Target, a bacteriocin immunity protein from Lactobacillaceae: MFKTADKRKYLLDFLEKHPNLNHDEKKVISDTINSLNEPKVLPYREMTAMTNELQKLSLYGKLSDDGKILLKQLNRSNWFFGLYYNIRFFG

Starting binder, a nanobody: QVQLQESGGGLVQAGGSLRLSCAASGRTFRILSVGWFRQAPGKEREFVATVLLETGSTVYADFVKGRFTLSRDNAKNMVYLQMNSLKPEDTAVYYCGASKLYDLELSASDIDYWGQGTQVTVSS

Structure prediction before any mutation:
Amino acid sequence: MFKTADKRKYLLDFLEKHPNLNHDEKKVISDTINSLNEPKVLPYREMTAMTNELQKLSLYGKLSDDGKILLKQLNRSNWFFGLYYNIRFFG
Amino acid sequence: QVQLQESGGGLVQAGGSLRLSCAASGRTFRILSVGWFRQAPGKEREFVATVLLETGSTVYADFVKGRFTLSRDNAKNMVYLQMNSLKPEDTAVYYCGASKLYDLELSASDIDYWGQGTQVTVSS
Repeated sequence: MFKTADKRKYLLDFLEKHPNLNHDEKKVISDTINSLNEPKVLPYREMTAMTNELQKLSLYGKLSDDGKILLKQLNRSNWFFGLYYNIRFFG
Repeated sequence: QVQLQESGGGLVQAGGSLRLSCAASGRTFRILSVGWFRQAPGKEREFVATVLLETGSTVYADFVKGRFTLSRDNAKNMVYLQMNSLKPEDTAVYYCGASKLYDLELSASDIDYWGQGTQVTVSS
């Protein structure tokens, strides 16, 4: 589980290391980085929302190989646990 | 709301140097990158250089590589474009643009806030 500053740094580092991410992926990730700067943000919810947007890109065939790497990493994180839990309860 | 103000333009002879500044004010914490673009009369805005504000990483268009240096000072909300070895073809209005996108490969459509521009004129 990452704190807000750790989550933000993780995403910035990911974007730097993966220049072949497509524009939609970069936008989703950048929007999340910006949301994590908001003073009243719940970091767990923002990471879950980003994961949902990346999953939508996957469903439309728009997820790059590097985007798949990010989703796999998110699946092993404590904040992804909340996404998994909510999806199962609400369908 | 972010406001950008360019300064440092002017008239210079070929081979000379200018330093452009871009001052940002307002809610700047949402800005992740800054790009410089230029526009000659009758042409579309052309990418010049990008800096990522968190790390200072930069990319330059091929036509300016080696002559221009882009840097930032996050404490002052300033970005600087040092332009050396200027050529007449560098004559244009130069715009700084701020983006919420963390990407070195900015296009004009990625810019969320534009400055008003500063004229650079390079004489033969």

The site is mostly helical. It offers the target's hydrophobic Leu12, Leu15 and Ile33 among charged and polar neighbours: Arg8, Glu16, His23, Lys26, Lys27, Ser30, Asn34, Asn37 and, on a loop, Glu38. Every structure and binding outcome here comes from computation, not experiment. All mutations are in the nanobody, which is numbered sequentially, and the starting design is the first lead.

## Mutant 1: K100R/Y102N

In CDR3, Lys100 makes a backbone hydrogen bond to target Asn34. Tyr102 rests against target Leu12, Leu15 and Glu16, and hydrogen-bonds to Glu16 and, through backbone, Ser30. What happens with arginine at 100 and asparagine at 102?

Result: The modelled interaction gets much weaker, and no reliable pose emerges. Asparagine probably cannot cover the leucines as a ring does, though either mutation could be responsible.

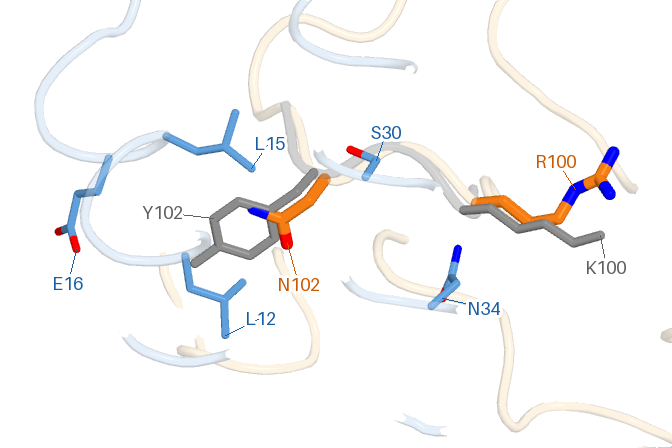
K100R/Y102N near target Leu12, Leu15, Glu16, Ser30 and Asn34, with old side chains gray, new ones orange and target residues blue. These views use one predicted model apiece and draw its polar contacts as dashes; the discussion ignores those that don't recur across predictions.

## Mutant 2: E54Y/D110Q

Glu54 in CDR2 forms a salt bridge with target Arg8 and lies against Leu12, while Asp110 in CDR3 hydrogen-bonds to target His23. How do two uncharged replacements fare?

Result: The modelled interaction weakens sharply, leaving the nanobody's placement uncertain. Losing the charge pair with Arg8 is a plausible cause, but the mutations are not separated.

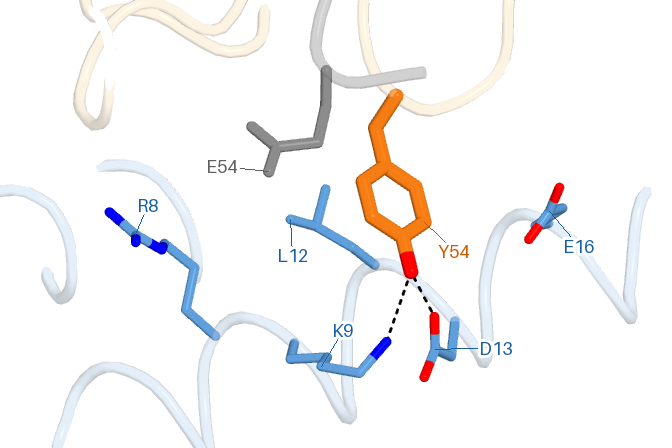
E54Y beside target Arg8, Lys9, Leu12, Asp13 and Glu16.

## Mutant 3: T55L

Thr55 in CDR2 hydrogen-bonds to target Glu16. What does leucine do here?

Result: This single change makes the modelled interaction far weaker, with no dependable pose. Leucine has no hydroxyl to offer and likely puts a greasy group against the carboxylate.

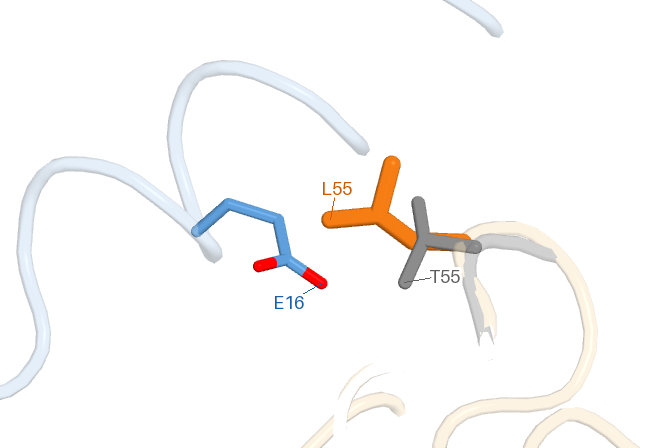
T55L overlaid on the earlier design's pose, with target Glu16.

## Mutant 4: L52N/Y102V

Leu52 in CDR2 only grazes target Glu16, and Tyr102 spans target Leu12, Leu15 and Glu16. What follows from making the first polar and the second small and branched?

Result: The modelled interaction is much weaker and the pose is unresolved. Tyr102 had more contacts to lose, so valine is the likelier cause.

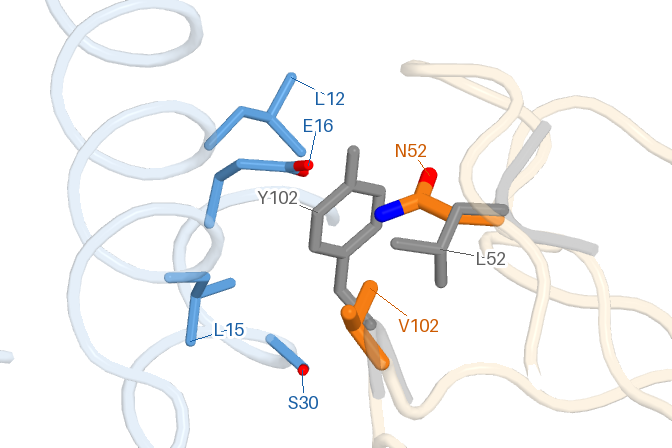
L52N/Y102V with target Leu12, Leu15, Glu16 and Ser30.

## Mutant 5: Y102K/D110S

Tyr102 hydrogen-bonds to target Glu16, and Asp110 to target His23. Can lysine and serine take over?

Result: A large drop in the modelled interaction follows, without a trustworthy pose. Lysine could in principle pair with Glu16, but its flexible chain may cover the neighbouring leucines poorly. Serine's share is unknown from this pair.

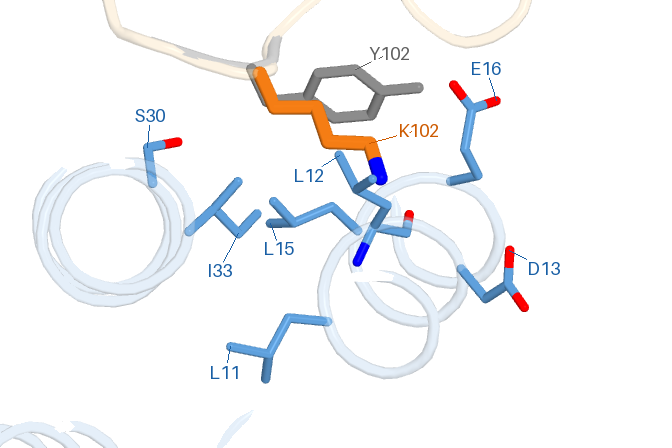
Y102K overlaid on the earlier design's pose, near target Leu12, Leu15, Glu16, Ser30 and Ile33.

## Mutant 6: D110S

What if serine replaces Asp110, the partner of target His23, with nothing else changed?

Result: The modelled interaction holds about steady, and the lead stays. Ser110 only brushes His23. Elsewhere, binder Ser57 gains a hydrogen bond to target Glu16, and Lys100 loses its backbone bond to target Asn34. The His23 bond looks dispensable, which points to Y102K as the problem in mutant 5.

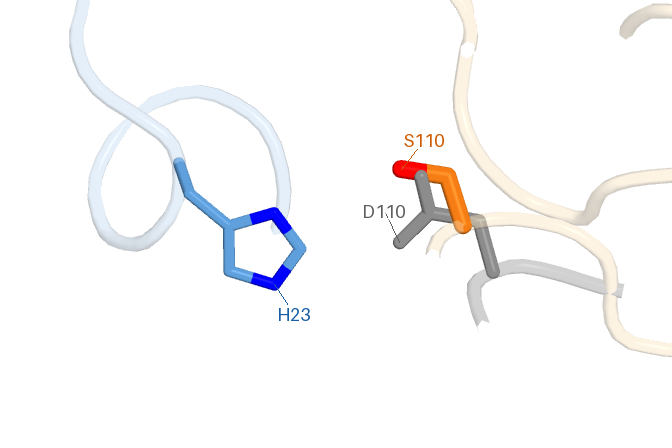
D110S beside target His23.

## Mutant 7: T55I/D110S

Isoleucine keeps the branched shape of Thr55 but lacks the hydroxyl that bonds to target Glu16. How does it fare alongside serine in place of Asp110, next to target His23?

Result: The modelled interaction becomes far weaker, and no convincing pose is found. Since D110S alone is neutral, isoleucine is the likely cause, again suggesting that Glu16 needs a polar neighbour.

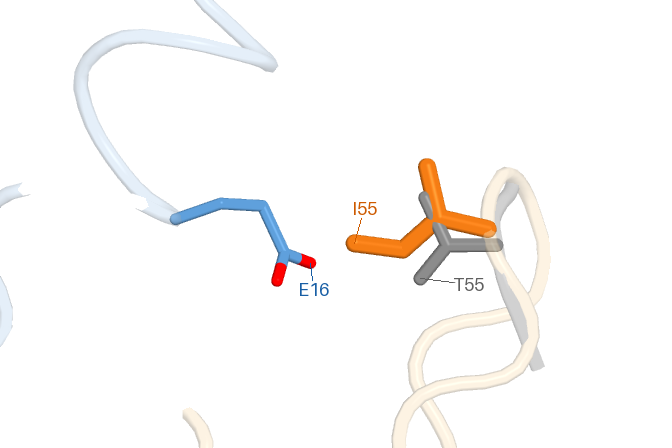
T55I overlaid on the earlier design's pose, with target Glu16.

## Mutant 8: D103Y

Asp103 in CDR3 lies against target Lys26 and forms a salt bridge with it. Can tyrosine fill that role?

Result: Much weaker is the verdict on the modelled interaction, and the pose is uncertain. The ring removes the complementary charge and may also be too bulky.

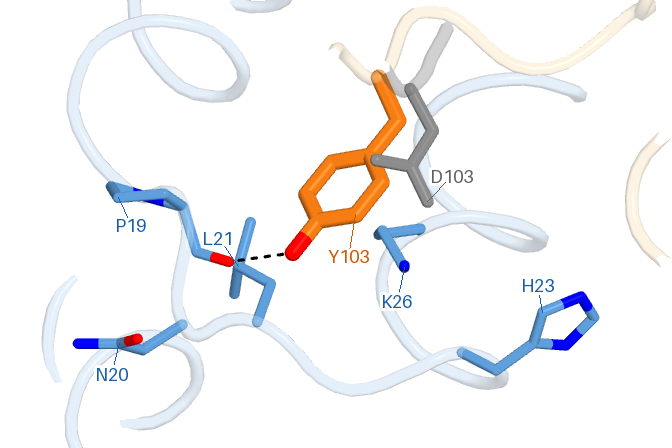
D103Y near target Pro19, Asn20, Leu21, His23 and Lys26.

## Mutant 9: R30K/L101F

Arg30 in CDR1 has a salt bridge to target Glu38 and a backbone hydrogen bond to Asn34. Leu101 in CDR3 nestles against target Lys26 and Lys27. What comes of two swaps that keep each residue's chemical class?

Result: The modelled interaction falls steeply, with no reliable pose. Phenylalanine may fit badly against the lysines, but R30K cannot be ruled out.

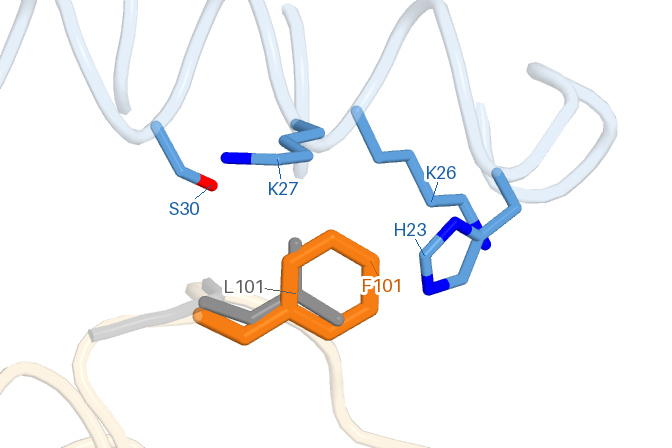
L101F among target His23, Lys26, Lys27 and Ser30.

## Mutant 10: L101Q

Leu101 contacts target Lys26 and Lys27, whose charged tips sit on hydrocarbon stems. How does polar glutamine compare?

Result: The modelled interaction gets far weaker, and the nanobody finds no settled position. Leucine probably suits those stems better than an amide does.

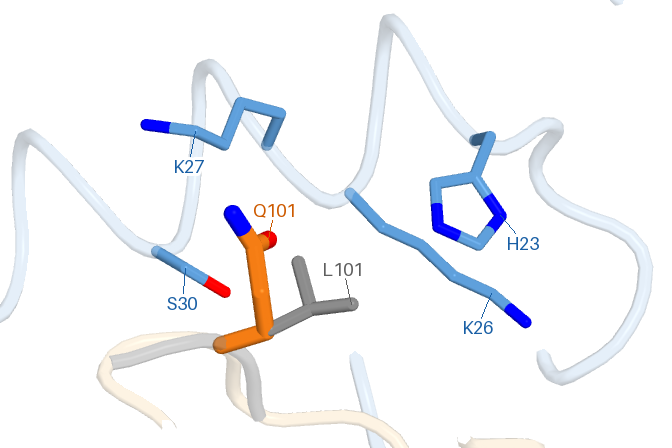
L101Q overlaid on the earlier design's pose, with target His23, Lys26, Lys27 and Ser30.

## Mutant 11: Y102I

Tyr102 both covers target Leu12 and Leu15 and hydrogen-bonds to Glu16. What does hydrophobic isoleucine do in its place?

Result: The modelled interaction weakens greatly, with no dependable pose. This mutant isolates position 102, and it suggests that hydrophobicity cannot replace tyrosine's reach, flat ring and hydroxyl.

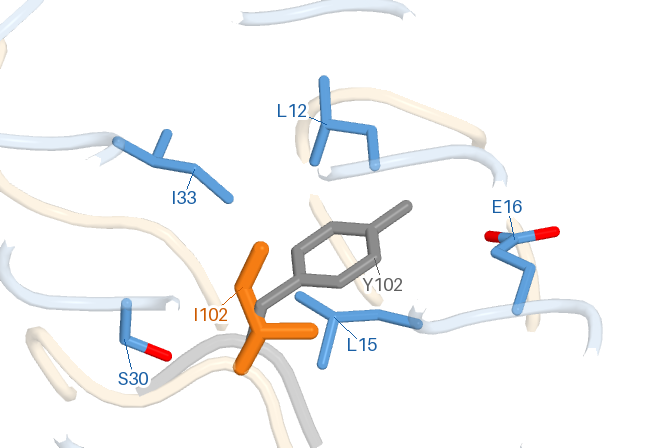
Y102I near target Leu12, Leu15, Glu16, Ser30 and Ile33.

## Mutant 12: R30N

Arg30 pairs with target Glu38 and makes a backbone hydrogen bond to target Asn34. What happens with a short, neutral amide?

Result: The modelled interaction gets stronger, and this mutant becomes the current lead. The salt bridge is gone, but Asn30 keeps the backbone bond and now sits against Asn34. A close fit to the helix may be worth more than a flexible charge pair with a loop.

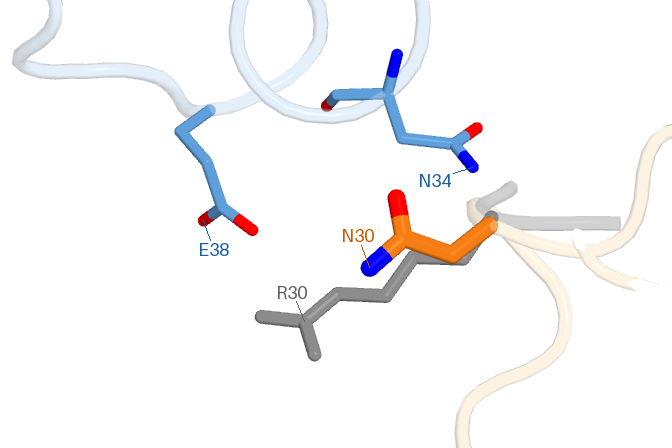
R30N with target Asn34 and Glu38.

## Mutant 13: L101A/Y102G

In the current lead, Leu101 lies on target Lys26 and Lys27, and Tyr102 on target Leu12, Leu15 and Glu16. What if both are cut down?

Result: The modelled interaction is far weaker and no clear pose remains. The pair removes much of CDR3's contact surface, and glycine may also loosen the loop.

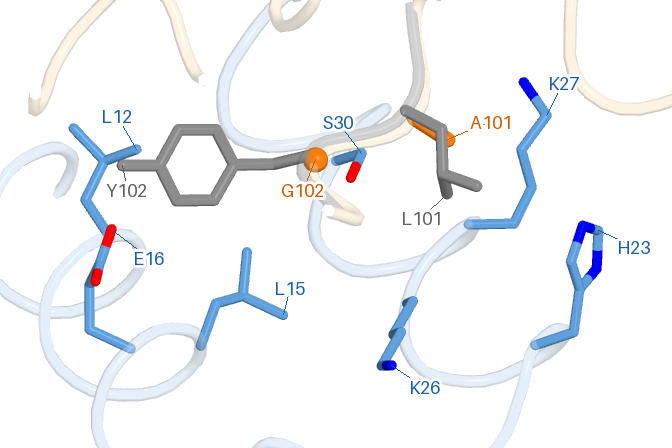
L101A/Y102G overlaid on the earlier design's pose, with target Leu12, Leu15, Glu16, His23, Lys26, Lys27 and Ser30.

## Mutant 14: L52K/T55N

In the current lead, Leu52 and Thr55 each make only glancing contact with target Glu16. How do lysine and asparagine compare?

Result: The pair strengthens the modelled interaction and joins R30N in the current lead. Lys52 forms a salt bridge with Glu16, and Asn55 hydrogen-bonds to it. Both suit a carboxylate, so the credit cannot be divided.

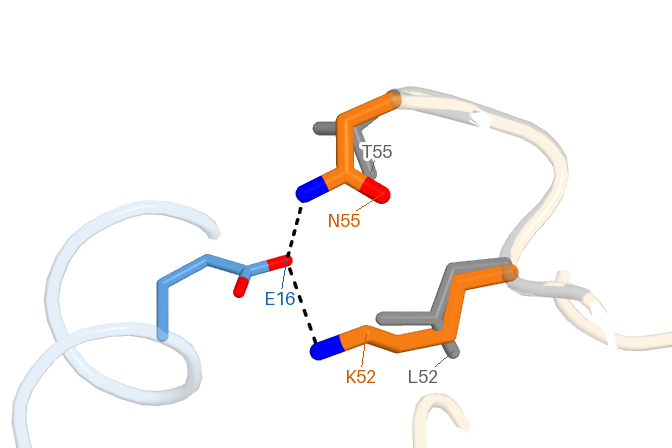
L52K/T55N around target Glu16.

## Mutant 15: N30R/Y102F

In the current lead, Asn30 sits against target Asn34, with a backbone bond to it and a hydrogen bond to Glu38. Tyr102 still bonds to target Glu16. What follows from restoring arginine and removing tyrosine's hydroxyl?

Result: The modelled interaction gets much weaker. Arg30 regains the Glu38 salt bridge but loses Asn34. Phe102 keeps target Leu12, Leu15 and the backbone bond to Ser30, but loses Glu16. The hydroxyl probably matters, although reversing an earlier gain may explain part of the drop.

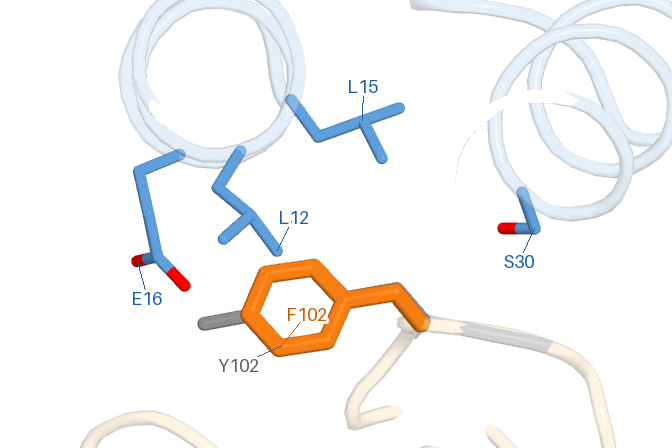
Y102F with target Leu12, Leu15, Glu16 and Ser30.

## Mutant 16: S57R/A108L

Neither Ser57 in CDR2 nor Ala108 in CDR3 touches the target consistently in the current lead. What do larger side chains do?

Result: The modelled interaction is essentially unchanged, so neither mutation is kept. Arg57 forms a salt bridge with target Glu16, while Leu108 has no lasting contact. Glu16 already has binder Lys52, Asn55 and Tyr102 as partners, so another may add little.

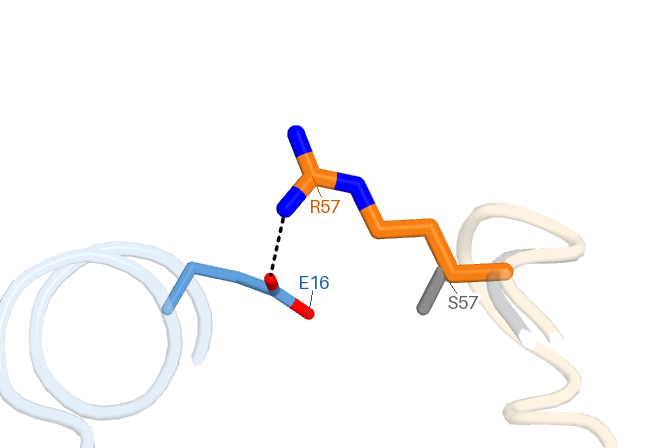
S57R beside target Glu16.

## Mutant 17: S57R/E105N

Like Ser57, Glu105 in CDR3 has no stable target contact. What if it loses its charge while position 57 gains one?

Result: Little changes in the modelled interaction, and the current lead stands. Arg57 again pairs with target Glu16, Asn105 makes no regular contact, and binder Phe29 settles against target Asn37. New contacts evidently do not guarantee a predicted gain.

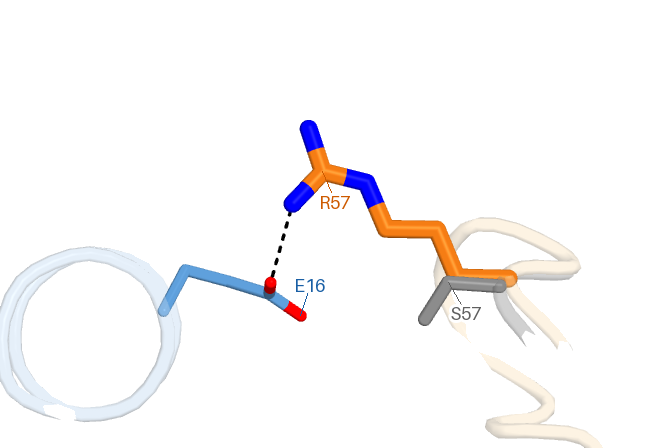
S57R with target Glu16.

## Mutant 18: F29S/K52R

Phe29 in CDR1 makes a backbone hydrogen bond to target Asn37 and leans on Glu38, while Lys52 has its salt bridge to target Glu16. How do serine and arginine fare?

Result: The modelled interaction grows stronger, and both mutations enter the current lead. Ser29 keeps the Asn37 bond without the Glu38 contact. Arg52 trades the salt bridge for a hydrogen bond to the backbone of target Leu15 and lies along Glu16, as Asn55 now does too. Arginine's reach may help, as may removing a ring from polar surroundings, but neither is tested alone.

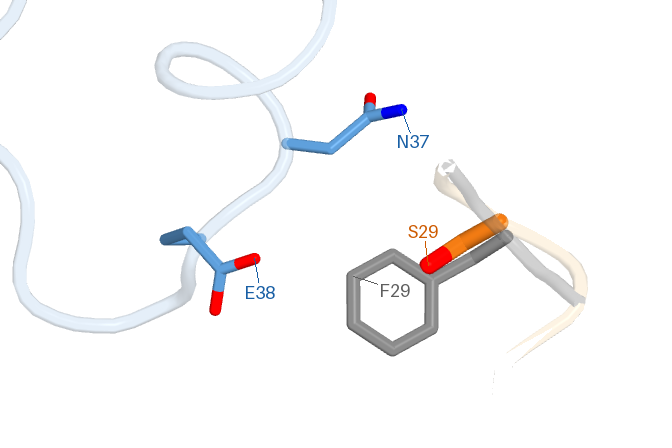
F29S near target Asn37 and Glu38.

## What the target wants

The best design overall carries F29S/R30N/L52R/T55N. Its modelled interaction is far stronger than the starting design's, and its interface is predicted with confidence.

Final sequence: QVQLQESGGGLVQAGGSLRLSCAASGRTSNILSVGWFRQAPGKEREFVATVRLENGSTVYADFVKGRFTLSRDNAKNMVYLQMNSLKPEDTAVYYCGASKLYDLELSASDIDYWGQGTQVTVSS

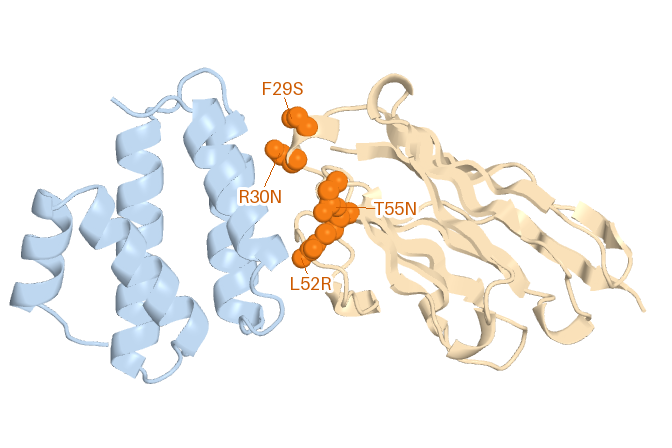
The whole final complex, with the target pale blue, the binder pale orange and side chains that differ from the start as orange spheres.

The predictions favor keeping the core of CDR3. Tyrosine at binder position 102 covers target Leu12 and Leu15 while bonding to Glu16, leucine at 101 lies along target Lys26 and Lys27, and aspartate at 103 pairs with Lys26. Every mutant that alters one of these is predicted to bind much more weakly, and each position has a single mutation to support this.

In CDR2, the predictions favor a long, basic residue at 52 together with a small hydrogen-bonding one at 55, both facing target Glu16. Glutamate at 54 is worth keeping opposite target Arg8, though its only test is in a pair. In CDR1, they favor asparagine at 30 against target Asn34, and serine at 29 accompanies arginine at 52 in the best design. Binder Leu32, which rests on target Ser30, Ile33 and Asn34, is untested.

The changes to avoid are a hydrophobic side chain at 55, a polar one at 101, a bulky neutral one at 103 and the loss of tyrosine at 102. Position 110 tolerates serine, and an extra salt bridge from 57 brings no predicted benefit.